Researcher: A lone tyrosine stands out among the leucines and lysines of this site on the addiction module antitoxin RelB, from the Microgenomates group. The binder is a nanobody.

The target sequence is: MATKILFHREVEKDLKKLPKNIRERFFKRVKSIGQNPLSGIPLKGEFEGSRKVRLGDYRIVYQFSAKKKLALVYRIESRQGVYKK

The starting nanobody is: EVQLQASGGGLVQAGGSLRLSCAASGRISSTYTMAWFRQAPGKEREFVTAINLNRGSTSYTDSVKGRFTISRDNAKNTVYLEMNSLKPEDTAVYYCATSDFTFPSALTHTEAYDYWGQGTQVTVSS

Structure prediction before any mutation:
Amino acid sequence: MATKILFHREVEKDLKKLPKNIRERFFKRVKSIGQNPLSGIPLKGEFEGSRKVRLGDYRIVYQFSAKKKLALVYRIESRQGVYKK
Amino acid sequence: EVQLQASGGGLVQAGGSLRLSCAASGRISSTYTMAWFRQAPGKEREFVTAINLNRGSTSYTDSVKGRFTISRDNAKNTVYLEMNSLKPEDTAVYYCATSDFTFPSALTHTEAYDYWGQGTQVTVSS
């Protein structure tokens, strides 16, 4: 059974602001997350339970539930703009 | 298996207040987030608010911010929804739900939740 990918509304909004080439790479990287959801680096602290993968100057943040076979992508962070929502 | 019992609904005039409770029992060791959703007649179930049970972080849908407050009592495995300044638009069946996901602001999809209570009716008259 393939892992289902859901996007938080804020990720959908953020994607529209990204350059087209970065947006295309984002979807390829998300497909890879669906194929291997445990490959992301586990986060600590207030983001515990989440994982990240790098996409150039950005990172993609998600949570994965093996029980639900679901990965929820809820944040795209720029390395220079980590606190922008 | 987790069982959820929602209670505290009723009929109230616009501008009034209600306090909902959701008690969790059963195998709750992997329950990290509890949430309230609501469903008005003819509409889809929509996210209202959620709380992380360990850290206490919360998220609210925009239409209830400043009026509704979610809180937890971990000793009783219960979350509460204090609803103030109620409007007729708040009329719905309110459902509580649990998830093994931990970040409330991202948990607005029903698919993110594992167990659901049977709901409690809230009716706000003009």
């Amino acid at each position: 059974m393939a892992t289902k990918i859901l996007f938080h509304r804020e990720v959908e909004k953020d994607l529209k602001k990204l350059p087209k080439n970065i947006r295309e790479r984002f979807f390829k990287r998300v497909k890879s997350i669906g194929q291997n959801p445990l490959s992301g680096i586990p986060l600590k602290g207030e983001f515990e339970g989440s994982r990240k993968v790098r996409l150039g100057d950005y990172r993609i943040v998600y949570q994965f539930s093996a029980k639900k076979k679901l990965a929820l992508v809820y944040r795209i962070e720029s390395r220079q703009g980590v606190y922008k929502k | 298996e987790v069982q959820l019992q929602a209670s505290g609904g009723g009929l109230v005039q616009a501008g009034g207040s209600l306090r909902l409770s959701c008690a969790a029992s059963g195998r709750i060791s992997s329950t990290y987030t509890m949430a309230w959703f609501r469903q008005a007649p003819g509409k889809e179930r929509e996210f209202v608010t959620a709380i992380n049970l360990n850290r206490g972080s919360t998220s609210y849908t925009d239409s209830v911010k400043g009026r509704f407050t979610i809180s937890r009592d971990n000793a009783k495995n219960t979350v509460y929804l204090e609803m103030n300044s109620l409007k007729p638009e708040d009329t719905a069946v309110y459902y509580c739900a649990t998830s093994d996901f931990t970040f409330p602001s991202a948990l607005t999809h029903t698919e993110a939740y594992d167990y659901w209570g049977q709901g409690t009716q809230v009716t706000v008259s003009s």

How do they meet?

Modeller: The structures and outcomes here are all computed predictions, plausible but unconfirmed by measurement. Numbering runs sequentially along each chain, without an antibody scheme. The binder's CDR3 loop makes nearly all the contacts, lying across the target's strands and nearby loops, while Arg55 in CDR2 rests against target Glu46. Each mutant is compared with the template, meaning the best design so far.

Researcher: In CDR3, Ser99 only grazes target Lys68. Would the S99R mutant be expected to bind more weakly than the template, or more strongly?

Modeller: Far more weakly, by prediction. The mutant has no reliable pose, so contacts can't explain the loss. A long, positive arginine may be unwelcome beside that lysine.

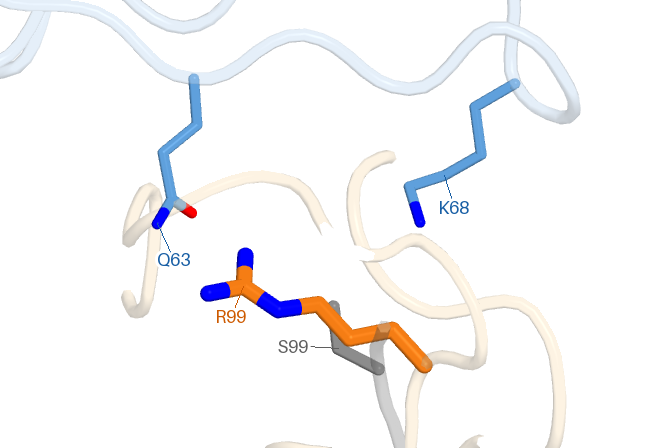
S99R laid onto the template's pose, with the old side chain gray, the new one orange, and target Gln63 and Lys68 blue. The close-ups each come from a single predicted structure, whose polar contacts are dashed; the discussion ignores those that don't recur across predictions.

Researcher: Binder Phe103 lies against target Phe47 and Tyr74. Would F103L strengthen the modelled grip?

Modeller: Yes, it strengthens predicted binding, and this mutant becomes the template. Leucine keeps the Tyr74 contact but not the one with Phe47. A smaller, more flexible hydrophobic group may settle against the tyrosine more easily.

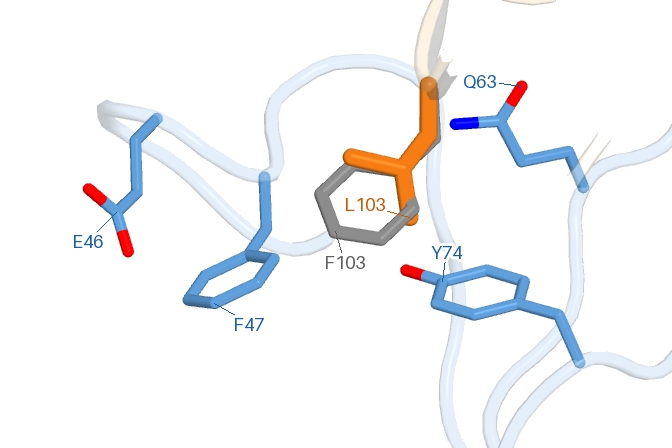
F103L with target Glu46, Phe47, Gln63 and Tyr74.

Researcher: Binder Ala112 just brushes target Lys68 and Leu70. Can you tell me whether A112W improves predicted affinity?

Modeller: No, computed affinity drops sharply. The tryptophan reaches target Leu6 and Leu72, which suit it chemically, but fitting so large a ring in place of a methyl may strain the loop.

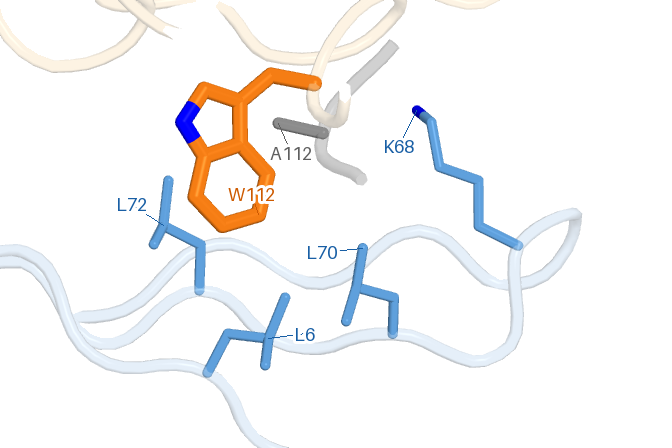
A112W with target Leu6, Lys68, Leu70 and Leu72.

Researcher: Binder Ala106 touches target Tyr74. Any binding penalty from A106V?

Modeller: None; it's a predicted bonus, and the template now carries F103L/A106V. Valine holds on to Tyr74 and adds target His8. Its extra methyl groups probably fill space beside the two rings.

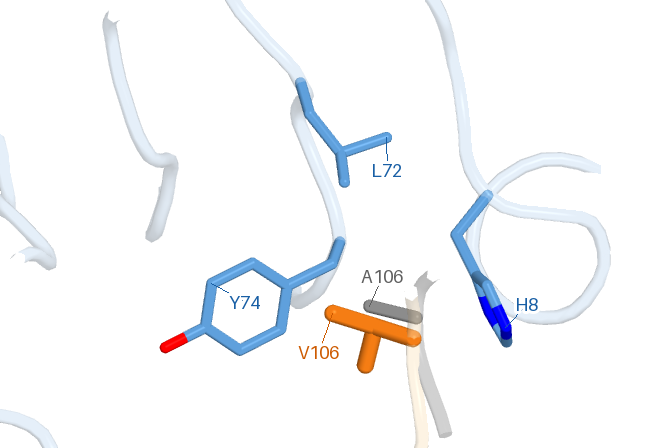
A106V with target His8, Leu72 and Tyr74.

Researcher: With that valine against target His8 and Tyr74, does V106S push affinity up or down, in your opinion?

Modeller: Far down, in the prediction. Serine still meets Tyr74 but loses His8. It is small and polar, so the result fits the idea that this spot rewards nonpolar filling.

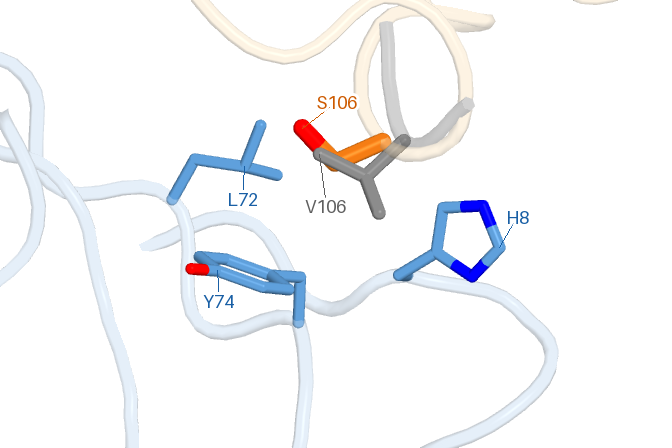
V106S with target His8, Leu72 and Tyr74.

Researcher: Binder Leu107 makes only glancing contact with target Leu72. What verdict would you give L107F?

Modeller: Unfavourable; predicted binding goes down. The ring sits against target Gln63 and Leu72, and binder Ala112 gains a backbone hydrogen bond to target Lys68. However, binder Phe101 and His109 lose target Leu72 and Leu6 respectively, suggesting that the ring displaces its neighbours.

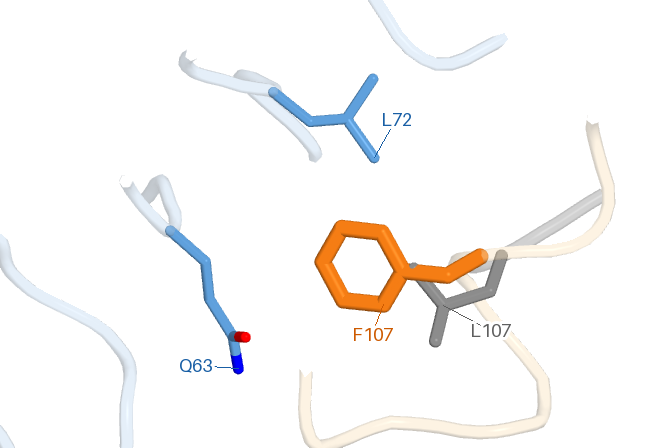
L107F with target Gln63 and Leu72.

Researcher: Binder Asp100 hydrogen-bonds to target Ser65 and forms a salt bridge with target Lys68. Would the D100E mutant bind more weakly or more strongly?

Modeller: More weakly, the model predicts. Glutamate keeps the Ser65 bond, but Lys68 loses both the bridge and its contact with binder Phe101, gaining backbone hydrogen bonds with binder Glu111 and Tyr113. The charge is unchanged, so the extra length probably misplaces it.

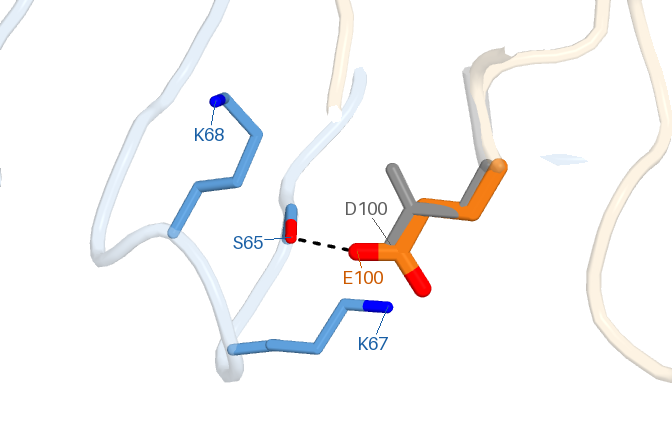
D100E with target Ser65, Lys67 and Lys68.

Researcher: Back at binder Leu107, which skims target Leu72, would L107P strengthen the grip?

Modeller: No, it weakens the modelled grip. Proline also only skims Leu72. Binder Leu103 and Pro104 gain contacts, but binder Arg55 leaves target Glu46, Asp100 loses its bond to target Ser65, and Phe101 leaves target Phe64. Proline's constrained backbone may reshape the loop.

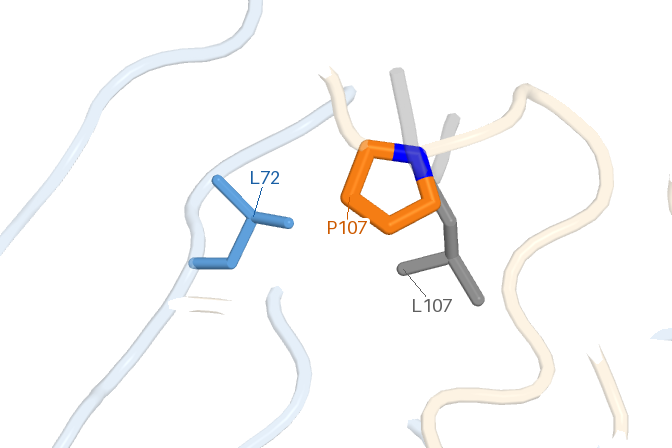
L107P with target Leu72.

Researcher: Binder Asp100 has its bond to target Ser65 and its bridge to Lys68. Could you say whether D100Q improves affinity?

Modeller: No, predicted affinity drops steeply. Glutamine keeps the Ser65 bond but cannot form a salt bridge. The surrounding shifts resemble those with glutamate, and binder Phe101 also loses target Leu72, while binder Asp114 loses its bridge to target Lys67. Both charge and short reach seem to matter.

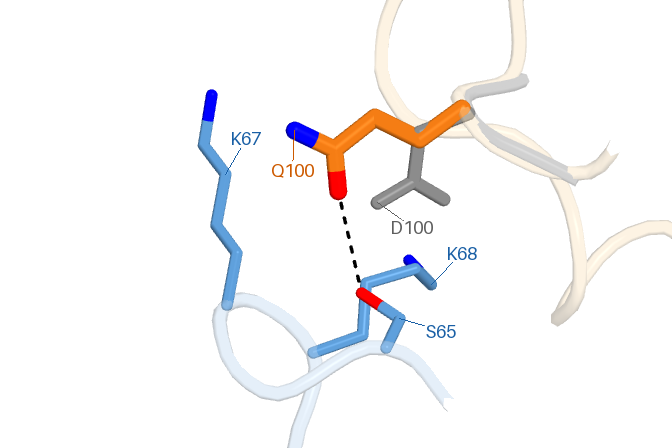
D100Q with target Ser65, Lys67 and Lys68.

Researcher: Binder Thr102 hydrogen-bonds to the backbone of target Glu48, and to target Gln63 by both side-chain and backbone bonds. Any penalty from T102P?

Modeller: Yes, a large predicted penalty, with no dependable pose to inspect. Proline has neither a hydroxyl nor a backbone NH, so it presumably cannot sustain that network.

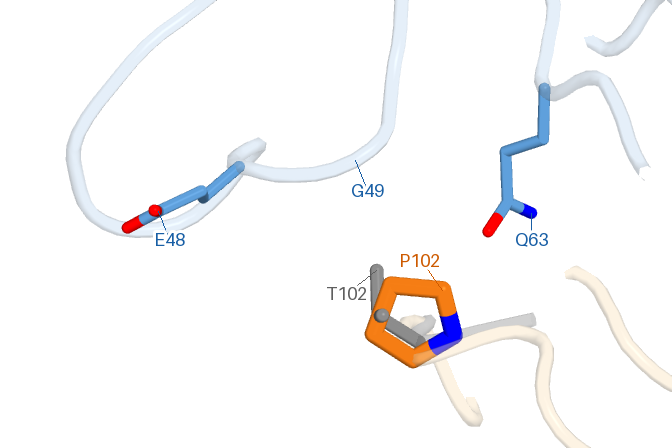
T102P with target Glu48, Gly49 and Gln63.

Researcher: Binder Val106 nestles against target His8 and Tyr74. Which way do you expect V106T to push affinity?

Modeller: Down, as computed. Threonine retains Tyr74 and loses His8, although binder Ser105 picks up a backbone hydrogen bond to that histidine. Threonine has nearly valine's shape, which suggests that a methyl serves better here than a hydroxyl.

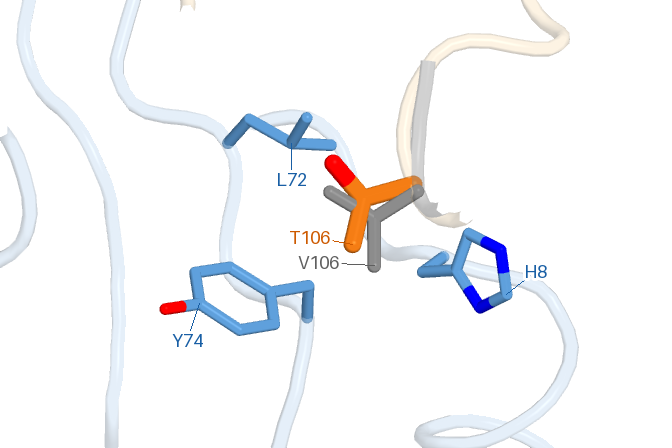
V106T with target His8, Leu72 and Tyr74.

Researcher: Binder His109 rests on target Leu6. What is your verdict on H109F?

Modeller: Very unfavourable; predicted binding falls a long way. The phenyl ring touches target Leu6, Phe7, His8 and Leu72, and binder Ser105 and Val106 gain contacts too. Yet binder Arg55 leaves target Glu46, Asp100 loses its bond to target Ser65, and Phe101 leaves target Leu70. The new packing may pull the loop off its other footholds.

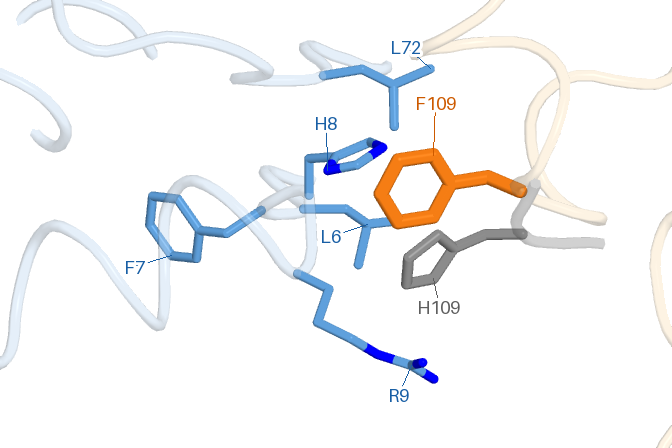
H109F with target Leu6, Phe7, His8, Arg9 and Leu72.

Researcher: Binder Thr102 links target Glu48 and Gln63 through hydrogen bonds. Would the T102Y mutant be weaker than the template, or stronger?

Modeller: Much weaker, going by the prediction. Tyrosine lies against target Glu48 and Gly49, but only the backbone bond to Gln63 survives. Its hydroxyl probably sits too far out to replace threonine's.

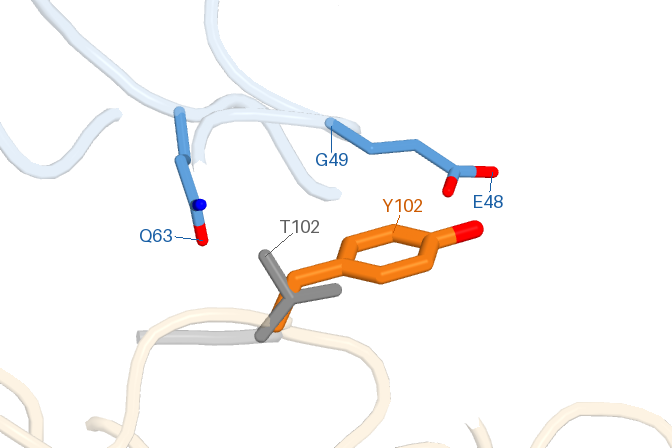
T102Y with target Glu48, Gly49 and Gln63.

Researcher: Binder Leu107 hardly reaches target Leu72. Would L107Y tighten the hold?

Modeller: No, it greatly loosens the predicted hold. Tyrosine hydrogen-bonds to target Gln63, and binder Val106 gains target Leu72, so the contacts don't explain the loss. As with phenylalanine, an aromatic ring may be hard to accommodate here.

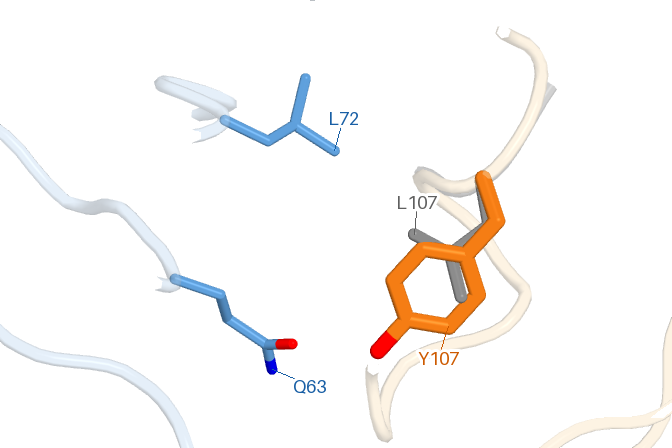
L107Y with target Gln63 and Leu72.

Researcher: Binder Phe101 sits among target Gln63, Phe64, Ser65, Lys68, Leu70 and Leu72. Can you say whether F101W improves affinity?

Modeller: No, modelled affinity drops. Tryptophan keeps those partners and adds target Ala71, while binder Ser99 gains a hydrogen bond to target Lys68. But binder His109 leaves target Leu6, and binder Glu111 loses its salt bridge with target Lys4. The larger ring may lever that stretch of the loop away.

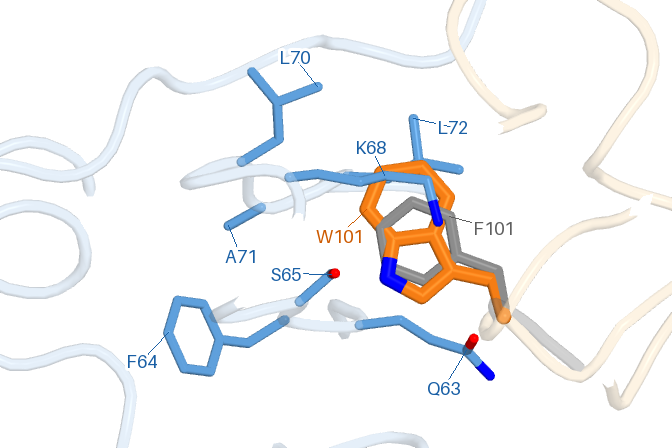
F101W with target Gln63, Phe64, Ser65, Lys68, Leu70, Ala71 and Leu72.

Researcher: Binder Thr102 bonds to target Gln63 and the backbone of Glu48. Is there any binding cost to T102R?

Modeller: Yes, a heavy one is predicted. Arginine forms a salt bridge with Glu48 and keeps the backbone bond to Gln63, but threonine's other bonds vanish, as does the bridge from binder Asp114 to target Lys67. A new charge pair apparently cannot replace a well-placed hydroxyl.

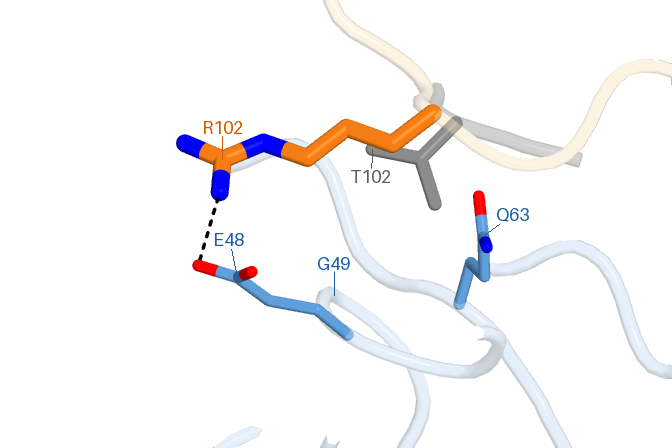
T102R with target Glu48, Gly49 and Gln63.

Researcher: Binder Tyr115 only brushes target Lys67. In your view, does Y115N move affinity up or down?

Modeller: Neither direction, it seems from the prediction, so the template keeps its tyrosine. Asparagine touches Lys67 just as lightly, and this side chain probably contributes little to the interface.

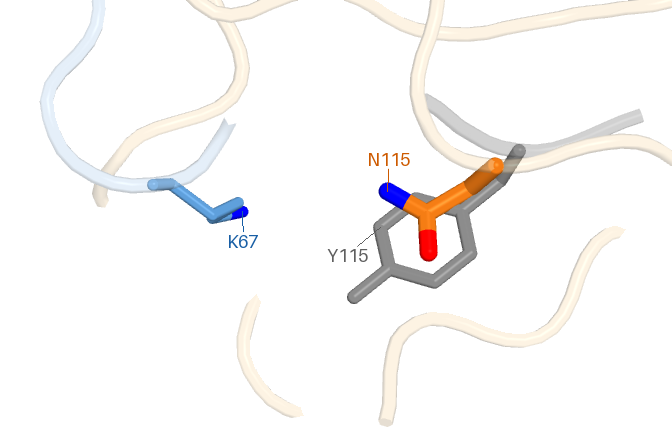
Y115N with target Lys67.

Researcher: Given binder Thr102's hydrogen bonds to target Glu48 and Gln63, how would you judge T102A?

Modeller: Unfavourable; computed binding goes far down. Alanine scarcely reaches either partner. Binder Val106 gains target Leu72, while binder Asp114 loses its bridge to target Lys67. Since this swap adds no bulk, the missing hydrogen bonds are the likeliest cause.

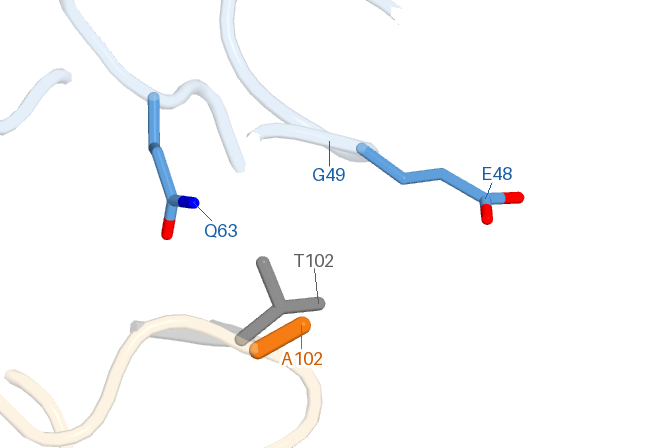
T102A with target Glu48, Gly49 and Gln63.

Researcher: Binder Glu111 forms a salt bridge with target Lys4 and leans on target Leu6. Would the E111M mutant bind more weakly or more strongly?

Modeller: More strongly, the model predicts, and the swap joins the template. Methionine gives up the bridge and lies against both Lys4 and Leu6. Lysine's long hydrocarbon stem offers a nonpolar surface, and covering it may be worth more than a charge pair that competes with water.

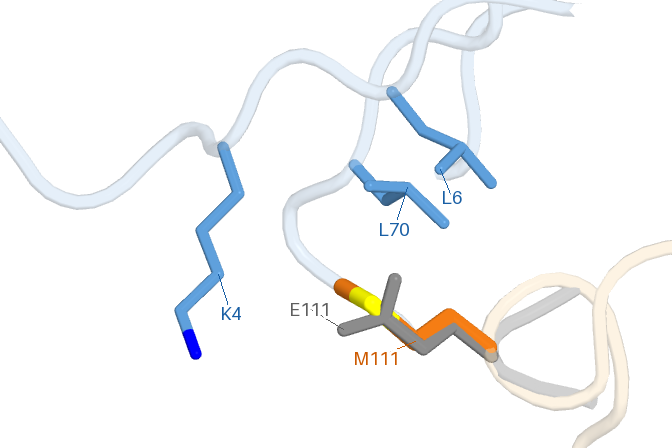
E111M with target Lys4, Leu6 and Leu70.

Researcher: Which design comes out best overall?

Modeller: The F103L/A106V/E111M mutant, which is predicted to bind far better than the starting nanobody and has a confidently modelled interface. In this complex, binder Leu103 touches target Phe47 as well as Tyr74, and Ser30 in CDR1 hydrogen-bonds to target Lys67.

Its sequence is: EVQLQASGGGLVQAGGSLRLSCAASGRISSTYTMAWFRQAPGKEREFVTAINLNRGSTSYTDSVKGRFTISRDNAKNTVYLEMNSLKPEDTAVYYCATSDFTLPSVLTHTMAYDYWGQGTQVTVSS

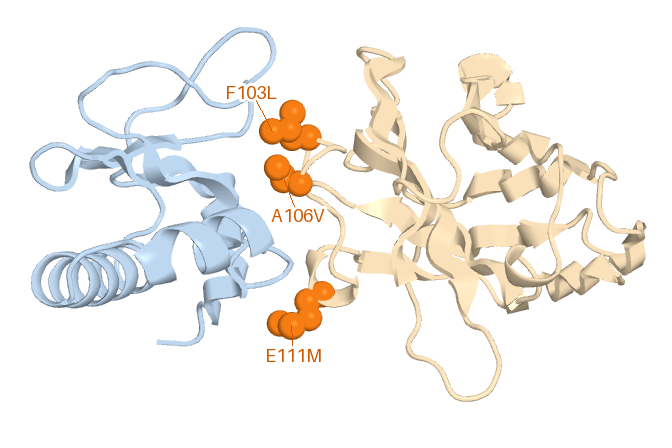
The whole final complex, with the target pale blue, the binder pale orange, and the side chains changed by F103L/A106V/E111M as orange spheres.

Researcher: So what does this target want from a binder?

Modeller: The predictions favour a CDR3 anchored by Asp100, Phe101 and Thr102. That means a short acid for target Ser65 and Lys68, a phenyl ring across the strands bearing target Gln63 and Leu72, and a compact hydroxyl-bearing residue between target Gln63 and the Glu48 backbone. Binder Asp114 adds salt bridges to target Lys67 and Lys68, though no swap tests it.

Around that core, they favour moderately sized nonpolar side chains: leucine at binder position 103 against target Tyr74, valine at 106 against target His8 and Tyr74, and methionine at 111 along target Lys4 and Leu6.

They disfavour replacing binder Thr102, lengthening Asp100 with or without its charge, and putting a polar residue at 106, arginine at 99 or proline at 107. Bulkier aromatic rings at binder positions 101, 107, 109 and 112 also lower predicted binding. Each gains contacts of its own, often while established ones disappear, so a swap is best judged by what happens across the whole loop.